# Varying a minibinder against a ketosteroid isomerase-like protein

Our target is a bacterial ketosteroid isomerase-like protein.

Target sequence: MKTAKELLQAYIDGTAKESAALFADNGALELPYLADLGVDPRYEGPKTIESFLTFLHEKMYPGFKFVDVKIYIDTPDQAFGEYTIHQKSGISGRDVHQRFFGHCVVANGKIVLLREALNVLAAADGMFPNGIADVTDKKK

Starting minibinder: SEEERIRAILGTLARKIVVLIFDHYMAKIDLKRLKEELAAASGGERKRLKAAIKEQKKIVAALKKALKKVQKRHRENNAKL

Co-folded model of the target and the binder:
Amino acid sequence: MKTAKELLQAYIDGTAKESAALFADNGALELPYLADLGVDPRYEGPKTIESFLTFLHEKMYPGFKFVDVKIYIDTPDQAFGEYTIHQKSGISGRDVHQRFFGHCVVANGKIVLLREALNVLAAADGMFPNGIADVTDKKK
Amino acid sequence: SEEERIRAILGTLARKIVVLIFDHYMAKIDLKRLKEELAAASGGERKRLKAAIKEQKKIVAALKKALKKVQKRHRENNAKL
């Protein structure tokens, strides 16, 4: 059985298909702060997760690769770490530096939850035509 | 102020653009998967998959059209600044 650290590392290193296959059938990838950008914050099941990661790897950040990986918590069933991308956005054309913090929970050799925090301003620069200038205070 | 009003409109349009970009691309992924299933299918399953592909193409096209419309509105409002 792969440990939580091994599964998180495999997620980080994988293609969209490989990373999505690490999830249990009822497992989820969550990015709660995506809601502030109007994007669904939760993707449940390997098929849905593969679709999201394919978008991330192919459309949002062509050449996608996590770097600067640090894993801080490593127990049999939980890992916590940070990992970063430095990519030109395929949507906005801007260079984006995005740091992720991820909490990975596993059971039976599969990821049951990976919950990530990201920088909403960096994501806005990657997604919005005017970058952070399109983020308004009127949206809560 | 008028600038504040325009910026609020731009923010609303930018969020719609993001949703449409995600939805359009995910719909294209679903279309690709249906085409892959058709390529592997035999017998009566092929007829159902061809119908599903035809419907999915309509969804992809509608999302692309909606995206272009909202992007145009964003550009038009942005030009007012």

Every structure and every effect on binding described here comes from computation rather than experiment.

## Arg7Gly, Arg15Met and His74Trp

We begin with Arg7Gly, Arg15Met and His74Trp in the binder, and the variant scores far below the start. Originally, Arg7 on the first helix only grazes the target, while Arg15 hydrogen-bonds to the backbone of target Asp36. His74, on the second helix, rests against target Pro129 and hydrogen-bonds to Asp134. Disturbing those bonds may be costly, but the variant has no reliable pose to inspect. The start remains the current lead.

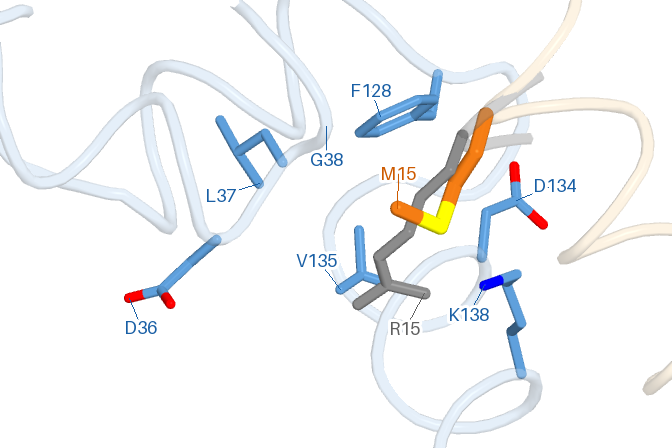
Arg15Met, with the old side chain gray, the new one orange, and target residues including Asp36 and Phe128 blue. In every panel, a dashed line is a polar contact in that particular model; some don't hold up in repeat predictions, and the text doesn't count them.

## Leu10Phe and Ala14Arg

Next come Leu10Phe and Ala14Arg, which are expected to make a much weaker binder. Leu10 sits at the interface's fringe, and Ala14 fits against target Phe128 and Asp134. Larger side chains might crowd this patch, though the new complex is too uncertain to tell.

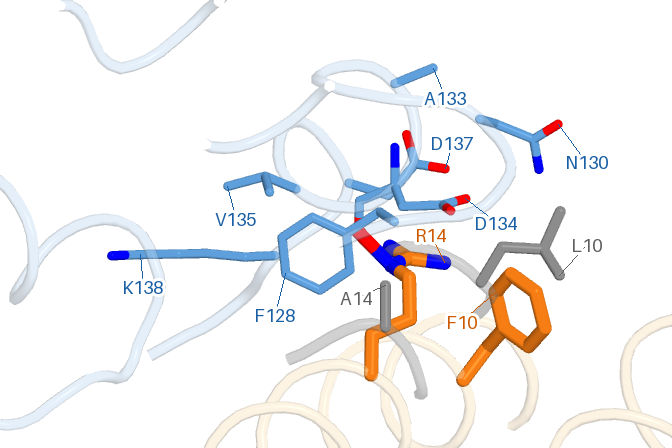
Ala14Arg and Leu10Phe, with target Phe128, Asn130 and Asp134.

## Leu10Phe, Tyr25Phe and Arg33Leu

Combining Leu10Phe with Tyr25Phe and Arg33Leu also scores far below the start. Binder Tyr25 lies against target Thr54, Phe55 and Lys59 and hydrogen-bonds to Glu58. Binder Arg33 forms a salt bridge with target Glu50 and hydrogen-bonds to Ser51 and the Lys47 backbone. No dependable pose emerges, but neither a phenylalanine nor a leucine side chain can supply those polar links.

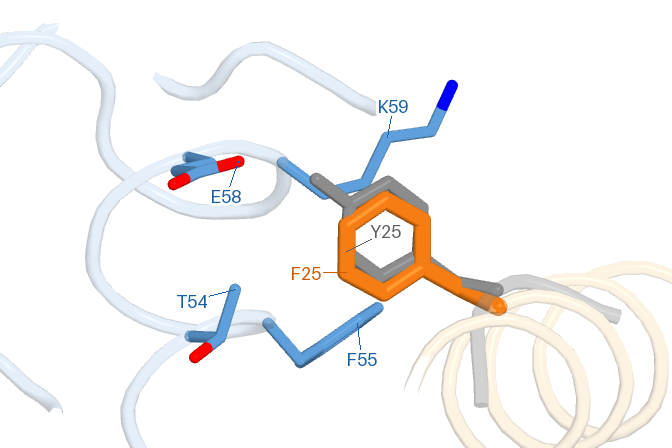
Tyr25Phe, with target Thr54, Phe55, Glu58 and Lys59.

## Arg15Glu and Asn78His

With Arg15Glu and Asn78His, we expect a much weaker binder. The first puts a negative charge near target Asp36, and the second replaces the second helix's hydrogen-bond partner for target Asn130. Repulsion is plausible, but without a trustworthy structure it stays a guess.

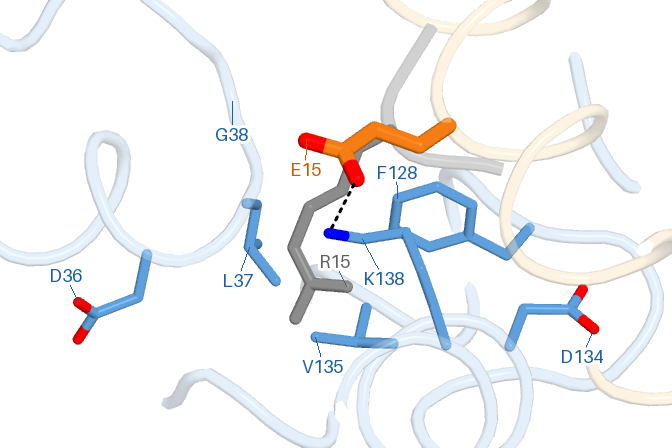
Arg15Glu, with target Asp36, Leu37, Gly38 and Asp134.

## Arg15Pro, Val19Ala and Phe22Trp

This step introduces Arg15Pro, Val19Ala and Phe22Trp, and it scores far below the current lead. Binder Val19 normally covers target Gly38, while Phe22 meets the target's hydrophobic Val39, Phe52 and Phe55. Proline could distort the helix, and tryptophan could overfill that patch. The variant cannot be placed with confidence, so we can check neither idea.

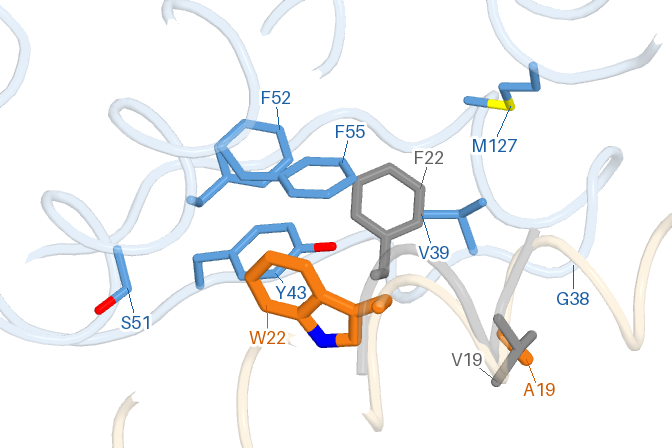
Phe22Trp and Val19Ala, with target Gly38, Val39, Phe52 and Phe55.

## Arg7Leu, Phe22Val and Met26His

Now take Arg7Leu, Phe22Val and Met26His: the expected result is a much weaker binder. Leu7 makes no lasting contact, and Val22 reaches only target Phe55. His26 trades methionine's packing against target Phe52 for hydrogen bonds to Ser51, and binder Arg33 loses Glu50 and Ser51. Changing positions 22 and 26 together may leave the hydrophobic patch poorly covered.

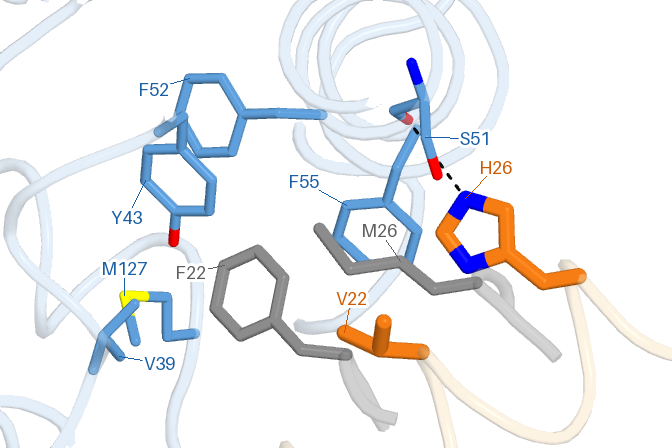
Phe22Val and Met26His, with target Ser51, Phe52 and Phe55.

## Arg33His and His74Tyr

Arg33His with His74Tyr scores about level with the start, which we keep. His33 gives up arginine's polar network and merely brushes target Lys47 and Ser51. Tyr74 retains target Pro129 and Asp134 and adds hydrogen bonds to Asn130. A gain at one site may offset a loss at the other.

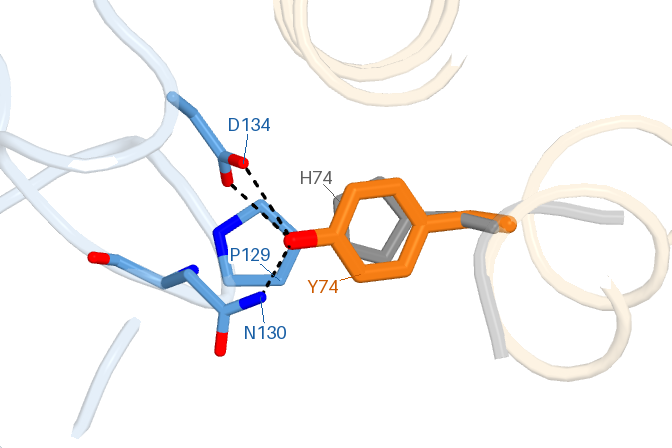
His74Tyr, with target Pro129, Asn130 and Asp134.

## Val18Ala and His74Tyr

Pair His74Tyr with Val18Ala instead, and the design scores far below the start. Tyr74 again bonds to target Asn130 and Asp134, while Ala18 keeps target Phe128 but loses Met127. Binder Asp30 gains a bond to target Ser51, yet binder Arg15 and Asn78 lose their hydrogen bonds. With such scattered changes, we cannot blame either substitution alone.

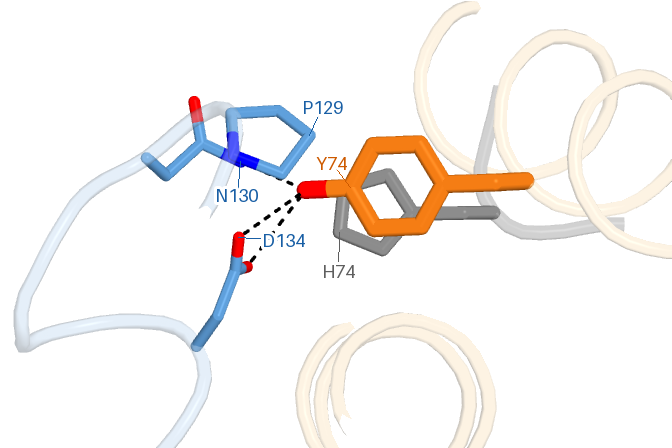
His74Tyr in this variant, with target Pro129, Asn130 and Asp134.

## Ala8Leu and Val19Lys

The next step, Ala8Leu with Val19Lys, scores above the start and becomes the current lead. Leu8, like alanine, only skims target Thr136. Lys19 exchanges valine's packing against target Gly38 for light contact with Gly38 and Asp40, and binder Arg15 swaps its Asp36 bond for packing against target Phe128. A positive charge near Asp40 may help, though these faint contacts explain little.

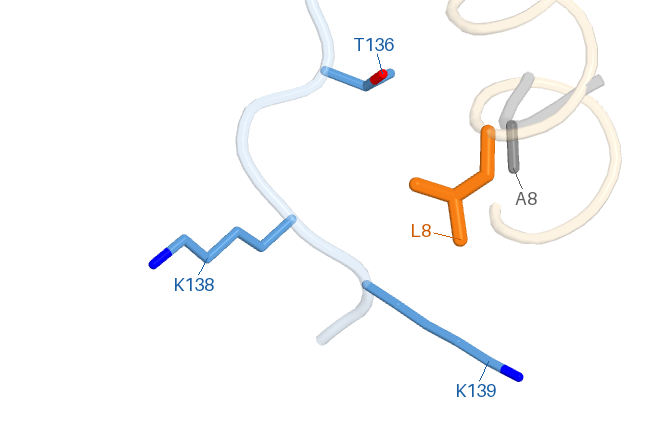
Ala8Leu, with target Thr136, Lys138 and Lys139.

## Ala14Asp and Ile29Val

Adding Ala14Asp and Ile29Val is expected to give a stronger binder, and both carry forward. Val29 keeps isoleucine's contacts with target Ser51 and Thr54. Asp14 still meets target Phe128 but sits near the like-charged Asp134, and binder His74 loses Pro129 and Asp134. Meanwhile, binder Arg15 shifts from target Phe128 to Gly38 and Val135. That may compensate, but the contacts do not clearly account for the gain.

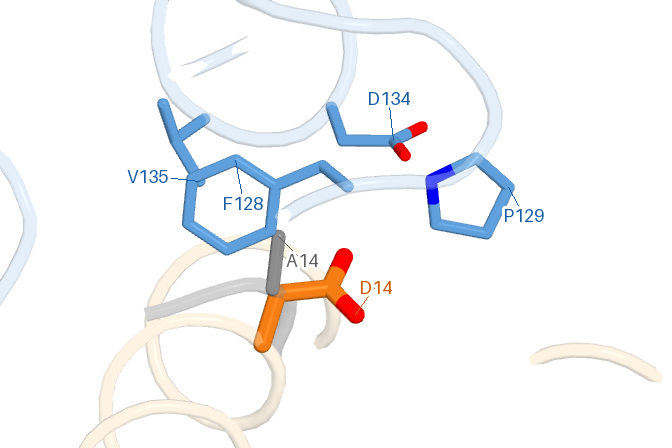
Ala14Asp, with target Phe128, Pro129, Asp134 and Val135.

## Arg7Trp and Ile21Phe

On this background, Arg7Trp and Ile21Phe score far below the current lead. Arg7 lies against target Lys138, whereas Trp7 finds no stable partner. Phe21 meets target Phe55 and Ile91 as isoleucine does, but binder Asp14 slips off target Phe128, and Arg15 off Leu37. Perhaps the added bulk displaces the helix.

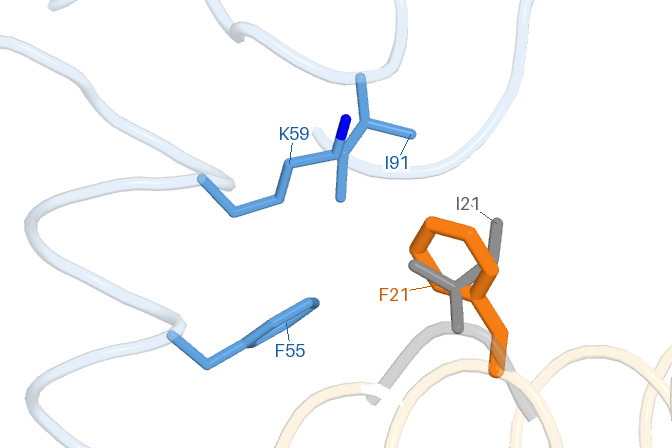
Ile21Phe, with target Phe55, Lys59 and Ile91.

## Val18Ala and Lys28Gln

Val18Ala and Lys28Gln leave predicted binding about unchanged, and neither is kept. Position 28 makes no persistent contact either way. Ala18 holds target Phe128 while giving up Val39 and Met127, which suggests that valine's extra reach is dispensable here.

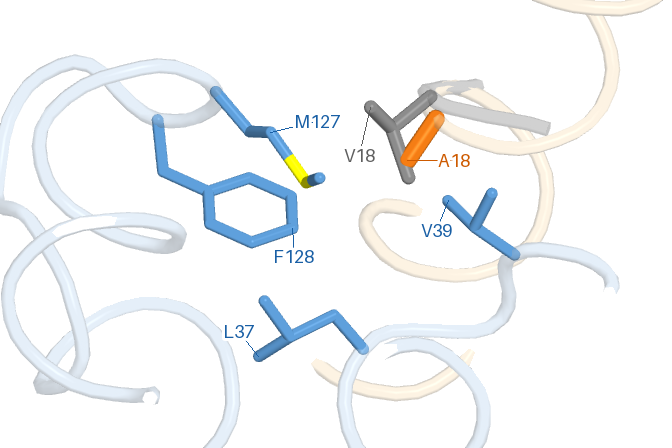
Val18Ala, with target Val39, Met127 and Phe128.

## Gly11Trp and Lys19Thr

With Gly11Trp and Lys19Thr, the design scores below the current lead. Where glycine hardly reaches the target, Trp11 lies against Val135 and Lys138 and bonds to the Val135 backbone. Binder Arg15, however, loses its own bond there, along with packing against target Leu37 and Gly38. Thr19 bonds to the Gly38 backbone but forfeits the salt bridge that Lys19 makes with target Asp40 in the current lead. The losses seem to outweigh the gains.

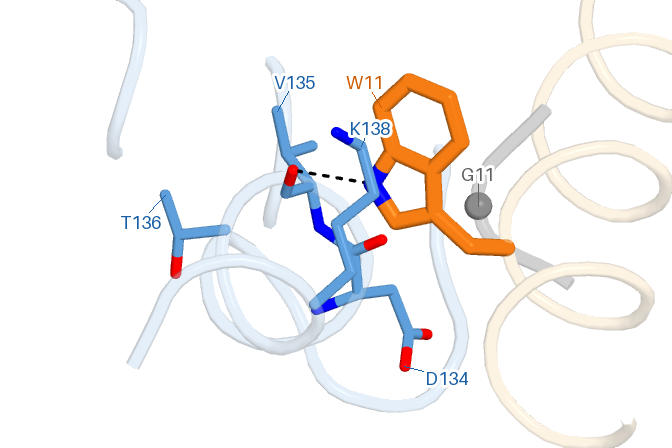
Gly11Trp, with target Asp134, Val135 and Lys138.

## Leu8Gln and Arg33Asp

We turn to Leu8Gln and Arg33Asp, expected to yield a much weaker binder. In the current lead, Leu8 touches target Lys139, and Arg33 engages target Lys47, Glu50 and Ser51. Aspartate is shorter and would probably repel Glu50, although we have no reliable pose to confirm that.

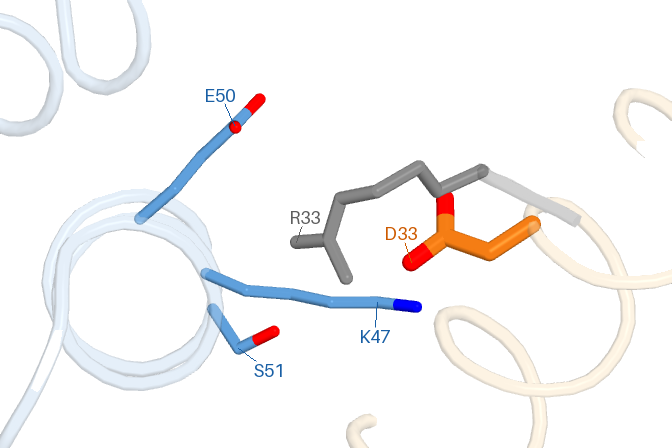
Arg33Asp, with target Lys47, Glu50 and Ser51.

## Leu8Asp and Ile21Met

Leu8Asp and Ile21Met score on a par with the current lead, which stays. Position 8 moves from target Lys139 to Lys138, Met21 preserves contact with target Phe55 and Ile91, and binder Phe22 picks up target Leu56. A flexible hydrophobic chain appears acceptable at 21.

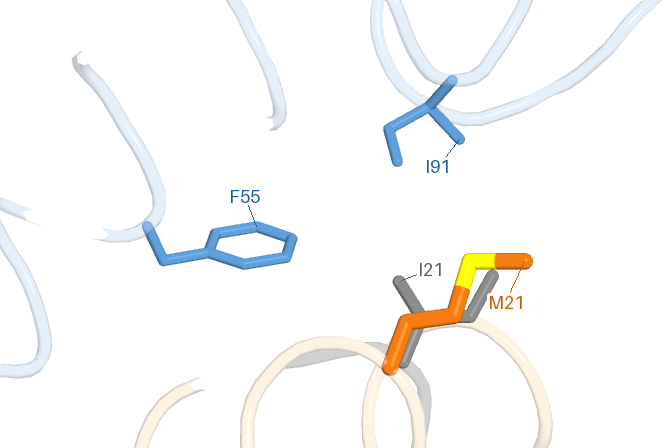
Ile21Met, with target Phe55 and Ile91.

## Arg15Leu and Arg33Glu

Substituting Arg15Leu and Arg33Glu gives a design that scores far below the current lead. Leucine cannot reproduce Arg15's hydrogen bonds to the target backbone at Asp36 and Val135, and glutamate would face the like charge of target Glu50. Either could matter, as the variant's placement is unresolved.

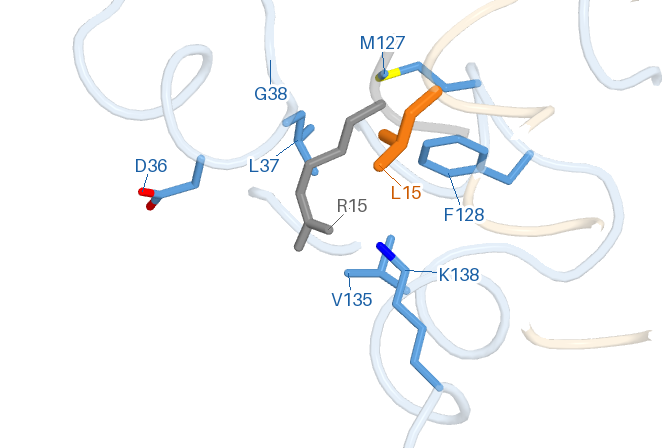
Arg15Leu, with target Asp36, Leu37, Gly38 and Val135.

## Asp14Ala, Val18Ala and Phe22Val

This step combines Asp14Ala, Val18Ala and Phe22Val, and it scores above the current lead, replacing it. Ala14 rests against target Phe128 and Asp134 without the charge conflict, and binder His74 regains Pro129 and Asp134. Ala18 loses target Val39 but keeps Met127 and Phe128. Val22 loses target Met60 and Met127 but keeps Val39, Phe52 and Phe55. Elsewhere, binder Arg15 returns from target Val135 to Phe128, and Ile21 leaves Phe55.

Charge relief and smaller side chains may together let the helix settle better. Notice that Phe22Val now has Met26 beside it, whereas its earlier appearance included His26.

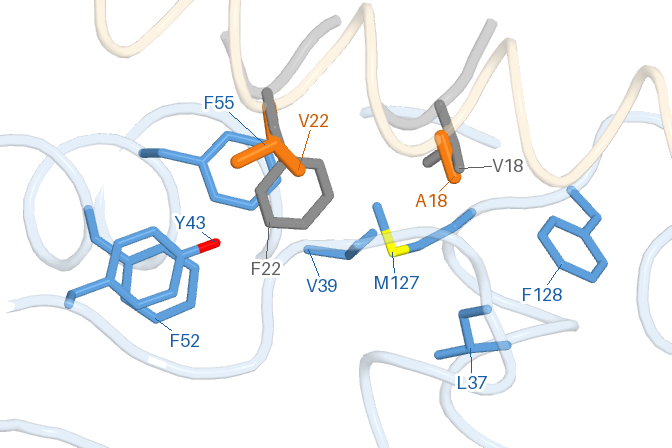
Phe22Val and Val18Ala, with target Val39, Phe52, Phe55, Met127 and Phe128.

## What this target wants from a binder

That design is the best of the series and scores far above the start. It carries Ala8Leu, Val18Ala, Val19Lys, Phe22Val and Ile29Val, and its interface is predicted with confidence.

Final sequence: SEEERIRLILGTLARKIAKLIVDHYMAKVDLKRLKEELAAASGGERKRLKAAIKEQKKIVAALKKALKKVQKRHRENNAKL

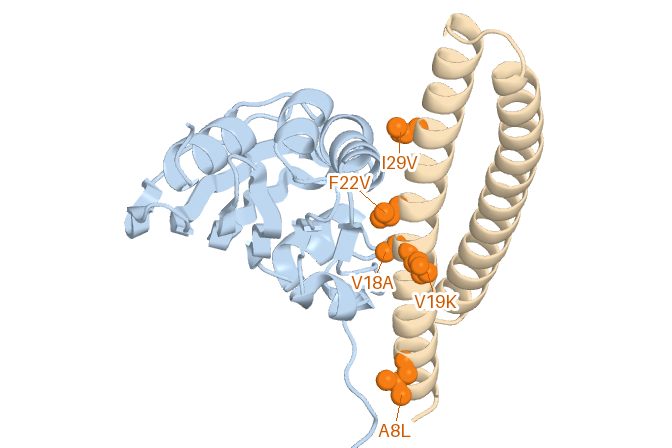
The whole final complex, with the target pale blue, the binder pale orange, and side chains that differ from the start as orange spheres.

Because the substitutions come in groups, our preferences for single positions are inferences. Along the binder's first helix, the predictions favor compact hydrophobic residues: alanines at 14 and 18 against target Phe128, and Val22 with Met26 over the patch around target Phe52. Binder Ile21, Tyr25 and Val29 extend that surface, with tyrosine also bonding to target Glu58.

Around this core, they favor Arg15 beside target Leu37 and Gly38, Lys19 opposite target Asp40, and Arg33 opposite target Glu50. On the second helix, His74 and Asn78 supply hydrogen bonds to target Asp134 and Asn130.

The predictions disfavor combinations that replace Arg15, make position 33 acidic, or bring Phe10, Trp11, Arg14, Phe21 or Trp22 into the binder. Smaller residues at 18 and 22 fare well only in some company, so the predicted preference is for a compact face that keeps its hydrophobic coverage and its surrounding polar contacts.